Reading a nanobody interface one step at a time

The target is an antibiotic biosynthesis monooxygenase from a Chloroflexia bacterium, possibly a single domain of it: MYVRIVRGQPQPEQAEELARRWKEYAAPRLNSAPGFRHGYLSVERTTNRVAGVTVWDNKPGEAVDQTMREFGQQVQDIIAVPPVIEDYEVLAEA

The starting binder is a nanobody: DVQLVESGGGLVQAGGSLRLSCAASGFTFSNYIMYWGRQAPGKGREWVSGIQGLNGFAAYASSVKGRFTISRDNAKNTLYLQMNNLKPEDTALYYCVKEKPGVLQGDVPPDELGYWGQGTQVTVSS

Here is the predicted structure of the unmutated complex.
Amino acid sequence: MYVRIVRGQPQPEQAEELARRWKEYAAPRLNSAPGFRHGYLSVERTTNRVAGVTVWDNKPGEAVDQTMREFGQQVQDIIAVPPVIEDYEVLAEA
Amino acid sequence: DVQLVESGGGLVQAGGSLRLSCAASGFTFSNYIMYWGRQAPGKGREWVSGIQGLNGFAAYASSVKGRFTISRDNAKNTLYLQMNNLKPEDTALYYCVKEKPGVLQGDVPPDELGYWGQGTQVTVSS
Repeated sequence: MYVRIVRGQPQPEQAEELARRWKEYAAPRLNSAPGFRHGYLSVERTTNRVAGVTVWDNKPGEAVDQTMREFGQQVQDIIAVPPVIEDYEVLAEA
Repeated sequence: DVQLVESGGGLVQAGGSLRLSCAASGFTFSNYIMYWGRQAPGKGREWVSGIQGLNGFAAYASSVKGRFTISRDNAKNTLYLQMNNLKPEDTALYYCVKEKPGVLQGDVPPDELGYWGQGTQVTVSS
């Protein structure tokens, strides 16, 4: 089981718009992807930093990366910095 | 070993265009964020633009947004910067930068973003 964490910075005051587009474009594609379990898009309000957290049965591959490329095109206008993407193997679950 | 070789710099009149290239080797290019940075005379290093390898997210400093376009060709291990409508204030040594993994732009000074190449000079005359 794997967790993908995507850390990013939307433009000022664009975190909610990013979330709206995430729900419209990314979430349906993630929910249809084999091995997808859960996903959240979260914000830290002091810094306006966002974290997308998704949980998978297996390490995300090309199909997930294609979904991210498509979402990237949909949000290109409201992203301030290139996001950092990290994949972690789950060692323990509560 | 990481190698970053920038090219395409030169002298151009204000309003002109240049295209910079960076040939990368010694790492799996597609796995990394790549940046362009620059250093004007008497100033510190400045982040200019960046592009994610996996999903192609691109971002720009406010001073260049709308004029510069970053792109990459992962099959050729090459990073590009198309610079249009150049201004005298764009005069700088331009560097290709390989990210330090896990470091988000803005969280550290530009010098700490990763590995910087040797640079290519861009000079914009008025």

The site spans the target's strands around Arg7, Arg49 and Ile85, a helix carrying Asp65, Met68 and Arg69, and a loop running through Pro82 and Pro83. Numbering is sequential along each chain and follows no antibody scheme. All structures and outcomes here are computed, and none has been checked by experiment. Each step mutates the best binder so far, the incumbent, and is judged against it.

Problem: In the first step, how does Gln105→Met in CDR3 look for predicted binding?

Solution: Unremarkable, with binding about unchanged. Either side chain rests against target Val81, so the polar amide seems dispensable. The starting binder remains the incumbent.

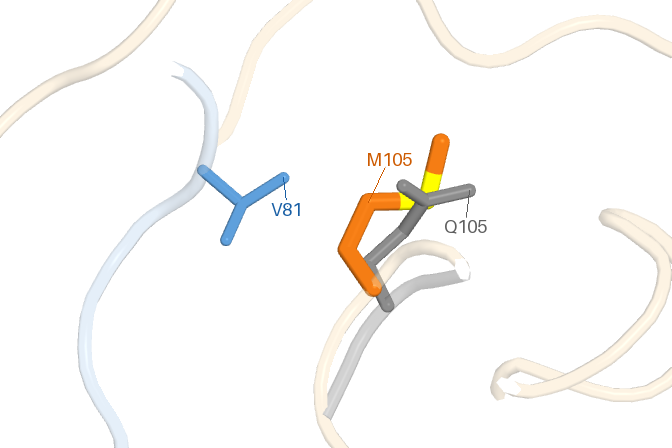
Gln105→Met beside target Val81, with the old side chain gray, the new one orange and target residues blue. Throughout, dashed lines are the polar contacts of just the one model drawn; the discussion ignores those that don't recur across predictions.

Problem: Does Asp107→Gln in CDR3 make this a weaker binder in the model?

Solution: Yes, weaker. A salt bridge to target Arg49 becomes a neutral contact, and binder Leu104 trades that arginine for target Gly8. Either change could contribute, and Asp107 stays.

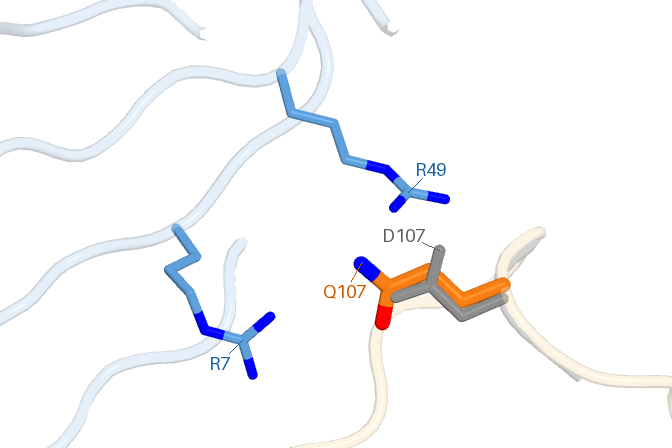
Asp107→Gln with target Arg7 and Arg49.

Problem: Is the Asn55→Trp variant, in CDR2, predicted to be the better binder?

Solution: Yes, far better. Asparagine touches only target Met68 and Arg69. Tryptophan reaches Arg4, Val6, Asp65, Met68 and Ile85 and hydrogen-bonds to Asp65. Its broad ring appears to bridge the target's helix and strands, outweighing binder Gln52's lost hydrogen bond to the target Pro83 backbone. This becomes the incumbent.

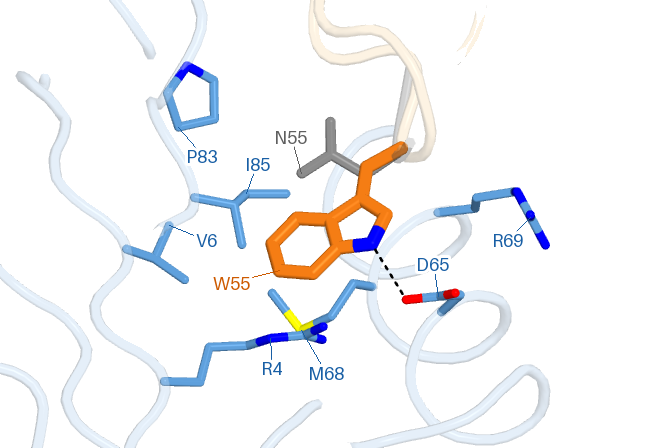
Asn55→Trp among target Arg4, Val6, Asp65, Met68 and Ile85.

Problem: How does Trp55→Val look for predicted binding?

Solution: Poor; binding deteriorates. Valine contacts target Met68, Arg69 and Ile85 but misses Arg4, Val6 and Asp65, and its side chain cannot hydrogen-bond. Hydrophobicity alone seems insufficient, so Trp55 stays.

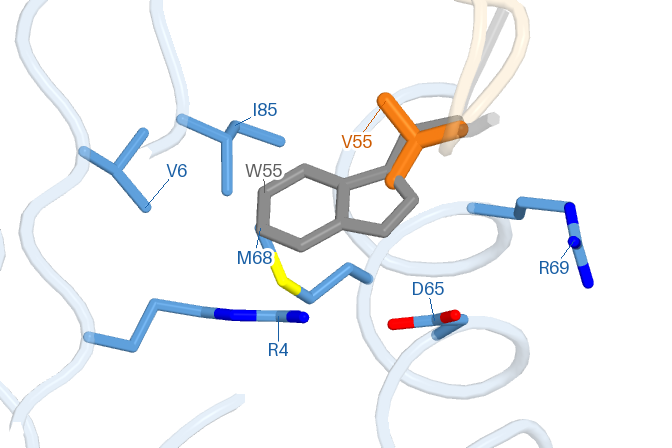
Trp55→Val among target Arg4, Val6, Asp65, Met68 and Ile85.

Problem: Does Tyr32→Ala + Gln52→Glu, in CDR1 and CDR2 respectively, weaken predicted binding?

Solution: No, it strengthens it. Position 32 has no steady target contact either way. Glu52 keeps target Pro83 but loses Ile85 in this model, while binder Trp55 gains target Arg69. The contacts do not clearly explain the gain, and neither mutation can be credited alone. Both enter the incumbent.

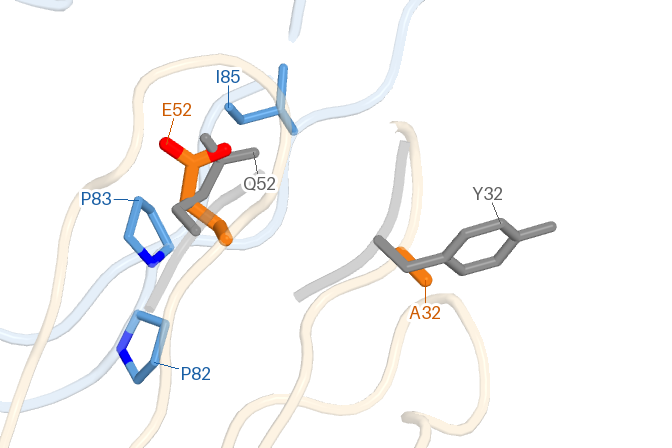
Tyr32→Ala + Gln52→Glu with target Pro82, Pro83 and Ile85.

Problem: Is the Gly102→Tyr variant, in CDR3, predicted to bind better?

Solution: No, worse. The backbone hydrogen bond to target Arg7 survives and the ring adds contact with Glu86, so the contacts leave the decline unexplained. The loop may need glycine's flexibility, and Gly102 stays.

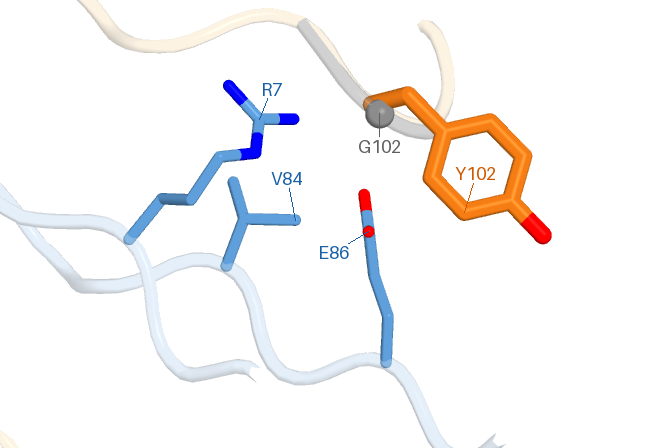
Gly102→Tyr with target Arg7, Val84 and Glu86.

Problem: How does Glu52→Val look for predicted binding?

Solution: Very poor; binding deteriorates sharply. Valine adds target Pro82 to the Pro83 contact, but binder Trp55 loses target Arg69. A branched, nonpolar residue may unsettle CDR2, although these small shifts hardly account for so large a drop. Glu52 stays.

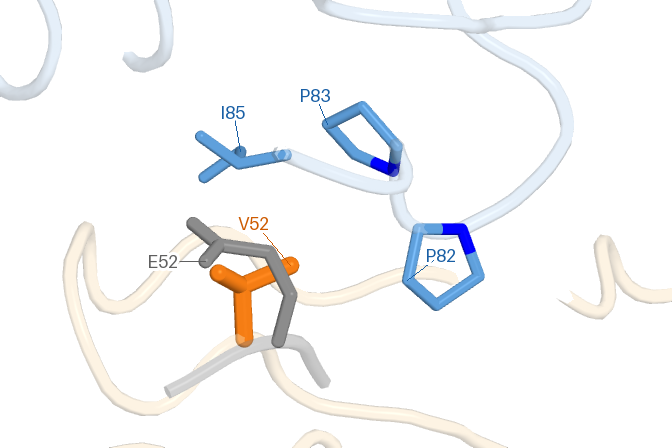
Glu52→Val with target Pro82, Pro83 and Ile85.

Problem: Does Phe57→Ile in CDR2 make this a weaker binder in the model?

Solution: No, a stronger one. Isoleucine keeps target Gly72, Ile79 and Pro83 and gives up Phe71. Perhaps a smaller hydrophobic side chain sits more comfortably between the target's helix and loop. Ile57 joins the incumbent.

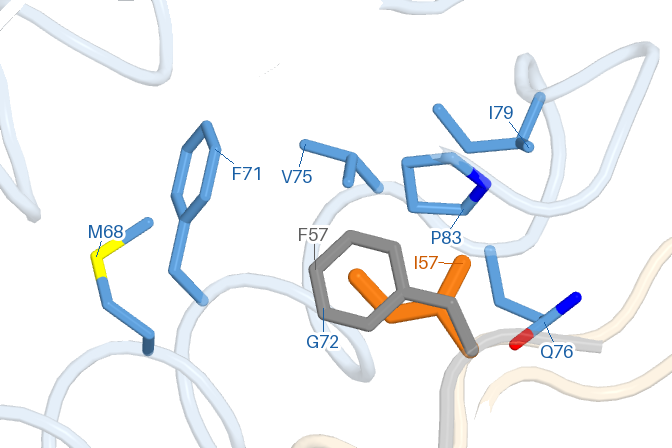
Phe57→Ile among target Phe71, Gly72, Ile79 and Pro83.

Problem: Is the Ile33→Leu + Leu104→Thr variant, altering CDR1 and CDR3, predicted to bind better?

Solution: No, far worse. Leu33 keeps target Pro82 but loses Val84, and Thr104 holds none of leucine's contacts with target Gly8, Arg49, Val81 and Val84. Backbone hydrogen bonds from binder Ala58 to target Gln76 and binder Gly102 to target Arg7 also vanish. The blame cannot be divided, and neither mutation is kept.

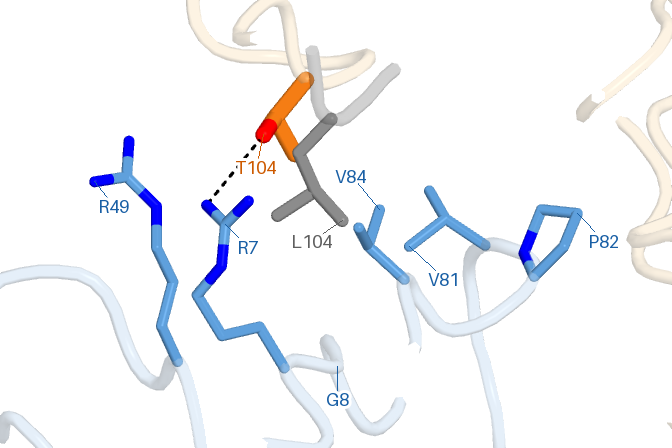
Leu104→Thr with target Gly8, Arg49, Val81 and Val84.

Problem: How does Tyr35→Ile + Leu54→Glu, in CDR1 and CDR2, look for predicted binding?

Solution: Poor; binding weakens. Ile35 loses tyrosine's contact with target Pro82. Glu54 gains a salt bridge to target Arg69, but gives up Ile85 and sits near the like charges of Glu62 and Asp65. Lost packing, repulsion or both may be responsible. The incumbent stands.

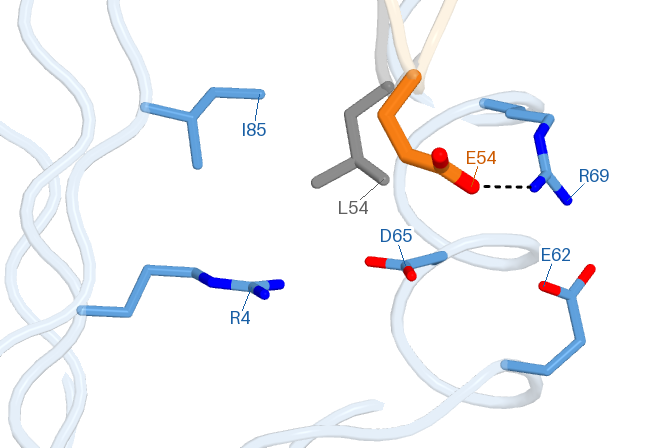
Leu54→Glu with target Glu62, Asp65, Arg69 and Ile85.

Problem: Does Trp55→Pro make this a weaker binder in the model?

Solution: Yes, far weaker. Proline retains only target Arg69 and Ile85, with no hydrogen bond to Asp65, and binder Leu54 slips off target Ile85. The small ring probably leaves much of the site uncovered and may strain CDR2. It is discarded.

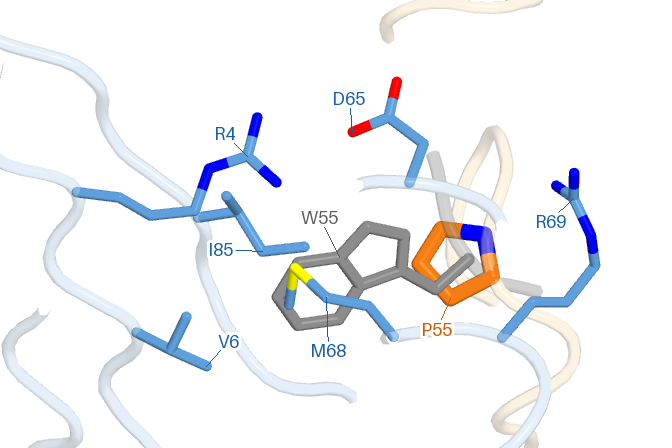
Trp55→Pro with target Arg4, Asp65, Arg69 and Ile85.

Problem: Is the Leu104→Ser variant predicted to be the better binder?

Solution: No, worse. Serine makes no steady target contact, and binder Gly102 loses its hydrogen bond to target Arg7. Leucine's hold on target Val81 and Val84 may help position the CDR3 backbone, and it is retained.

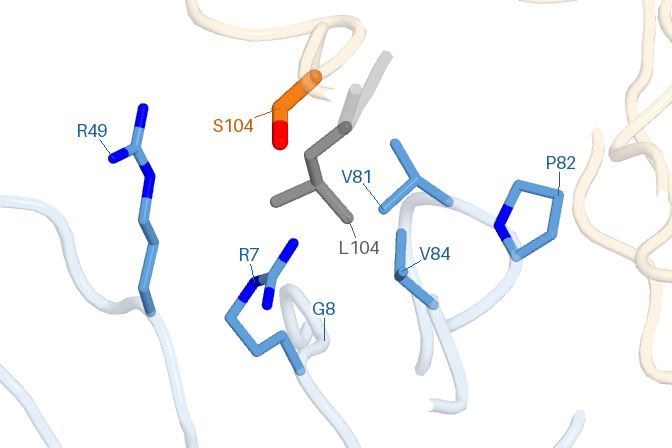
Leu104→Ser with target Arg7, Val81 and Val84.

Problem: How does Gly50→Leu in CDR2 look for predicted binding?

Solution: Very poor; binding falls steeply. Glycine only grazes target Pro82, whereas leucine presses against it. Binder Ile33 loses that proline, and binder Trp55 loses target Arg4 and its hydrogen bond to Asp65. The added bulk seems to displace useful contacts, so Gly50 stays.

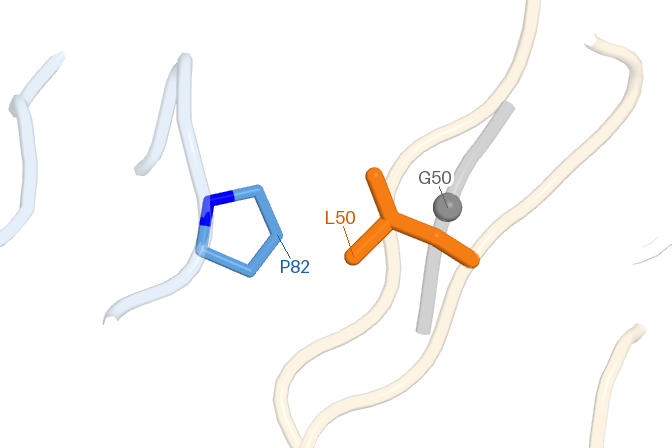
Gly50→Leu beside target Pro82.

Problem: Does Trp55→Leu weaken predicted binding?

Solution: Yes, greatly. Leucine holds target Met68 and Ile85 but loses Arg4, Val6, Asp65 and Arg69. Even this sizeable hydrophobic residue lacks tryptophan's reach and hydrogen-bond donor, which likely explains the drop. Trp55 remains.

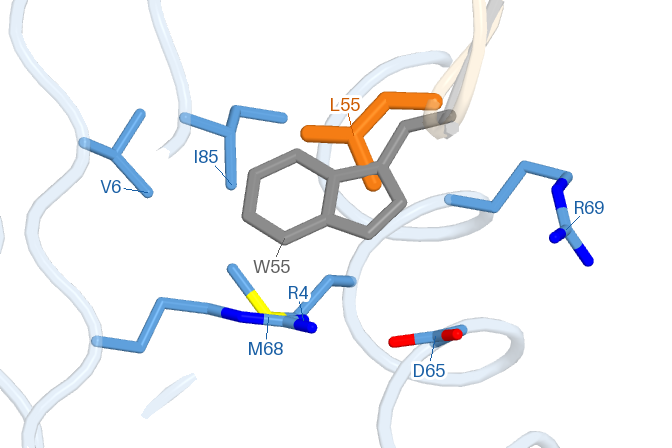
Trp55→Leu among target Arg4, Val6, Asp65, Met68 and Ile85.

Problem: Is the Leu104→Asp variant predicted to bind better?

Solution: No, worse. Aspartate forms a salt bridge with target Arg7 and still touches Arg49, but leaves Gly8, Val81 and Val84. Binder Gly102 again loses its bond to target Arg7. The charge pair apparently cannot replace nonpolar packing, so leucine stays.

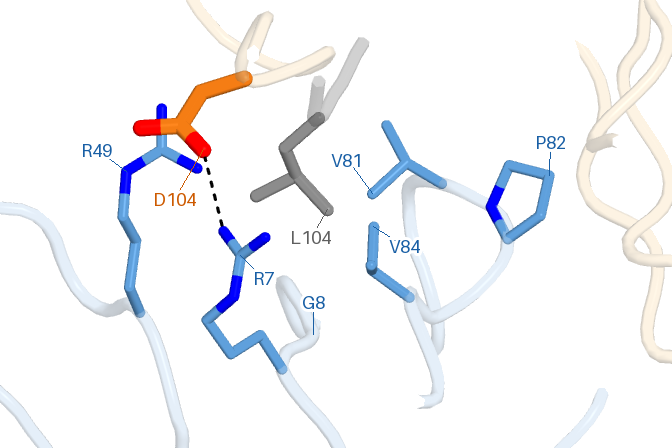
Leu104→Asp with target Arg7, Arg49, Val81 and Val84.

Problem: How does Glu52→Arg look for predicted binding?

Solution: Very poor; binding drops sharply. Arginine touches target Pro83 and Ile85, as glutamate does in the current model, and hydrogen-bonds to the Pro83 backbone. However, binder Leu54 loses target Ile85, and binder Trp55 loses target Arg4 and Arg69. As with valine, disturbing the neighbours may be the cost. Glu52 stays.

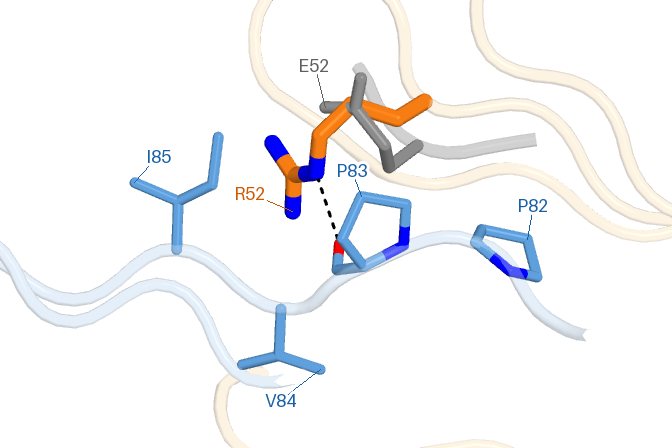
Glu52→Arg with target Pro83, Val84 and Ile85.

Problem: Does Leu104→Gly make this a weaker binder in the model?

Solution: Yes, weaker. Without a side chain, the position has no steady target contact, and the bond from binder Gly102 to target Arg7 disappears once more. This supports leucine's role as an anchor, and the incumbent stands.

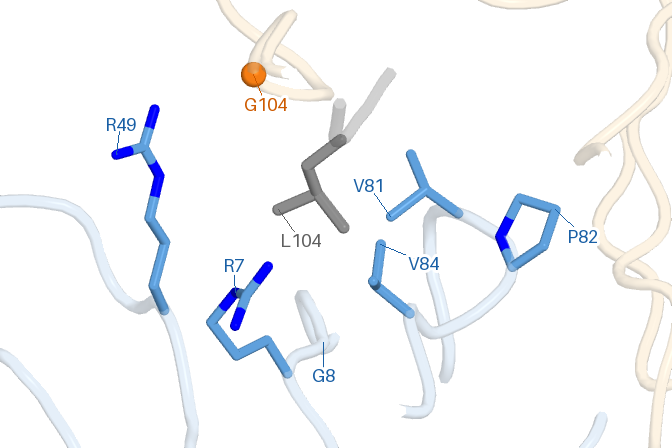
Leu104→Gly with target Arg7, Val81 and Val84.

Problem: Is the Asp107→Thr variant predicted to be the better binder?

Solution: No, comparable. Threonine touches target Arg49 without a salt bridge. That bridge therefore looks dispensable, and its loss alone probably does not explain the earlier glutamine result. Asp107 is kept.

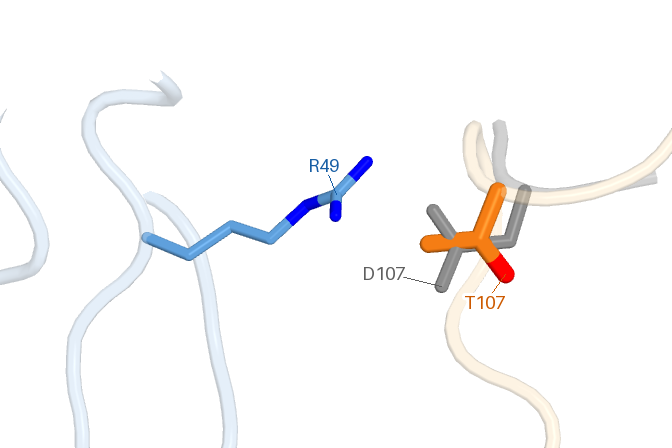
Asp107→Thr beside target Arg49.

Problem: How does Trp55→Ile + Asp107→Tyr look for predicted binding?

Solution: Very poor; binding deteriorates badly. Ile55 loses target Arg4, Val6 and the hydrogen bond to Asp65, and takes over binder Leu54's backbone bond to target Arg69. Tyr107 has no steady target contact. The decline fits the other tryptophan replacements, though either mutation could contribute. Neither is kept.

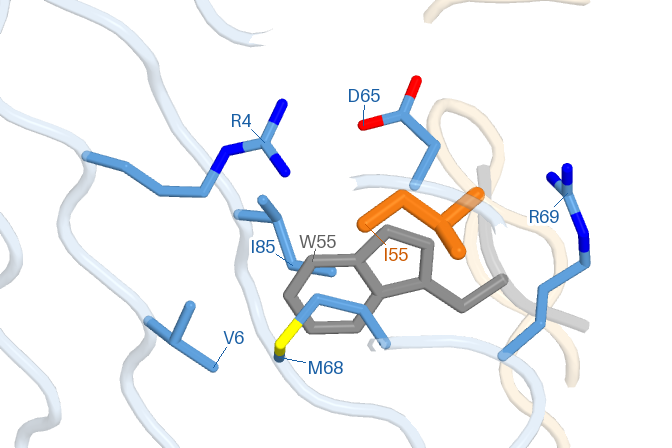
Trp55→Ile among target Arg4, Val6, Asp65 and Arg69.

The best design overall carries Tyr32→Ala + Gln52→Glu + Asn55→Trp + Phe57→Ile. It is predicted to bind far better than the start, with a confidently modelled interface.

Its sequence is: DVQLVESGGGLVQAGGSLRLSCAASGFTFSNAIMYWGRQAPGKGREWVSGIEGLWGIAAYASSVKGRFTISRDNAKNTLYLQMNNLKPEDTALYYCVKEKPGVLQGDVPPDELGYWGQGTQVTVSS

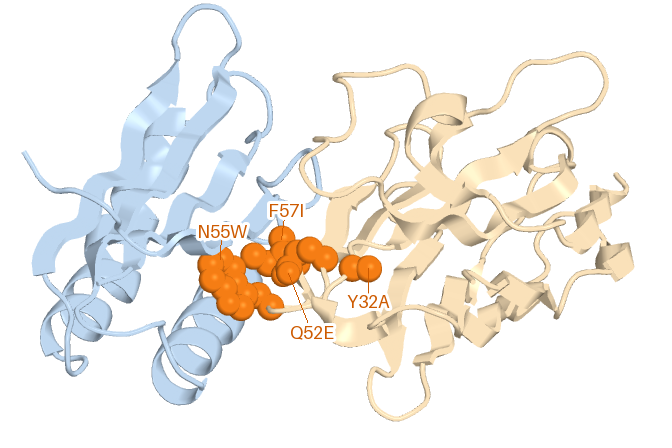
The final complex, with the target pale blue, the binder pale orange and side chains that differ from the start as orange spheres.

The predictions favor two anchors on the binder. Position 55 wants tryptophan, spanning target Arg4, Val6, Met68 and Ile85 and hydrogen-bonding to Asp65. Position 104 wants a hydrophobic side chain such as leucine against target Val81 and Val84. Around these, the models prefer isoleucine to phenylalanine at binder position 57, and glutamate to valine or arginine at 52. Binder Ile33, Tyr35 and Leu54 supply further packing, though they were changed only in pairs. Backbone hydrogen bonds from binder Leu54, Ala58 and Gly102 reach target Arg69, Gln76 and Arg7, respectively.

Binder position 105 tolerates methionine, and 107 tolerates threonine but not glutamine. The predictions argue against shrinking either anchor, adding bulk at binder Gly50 or Gly102, or trading hydrophobic packing for a salt bridge.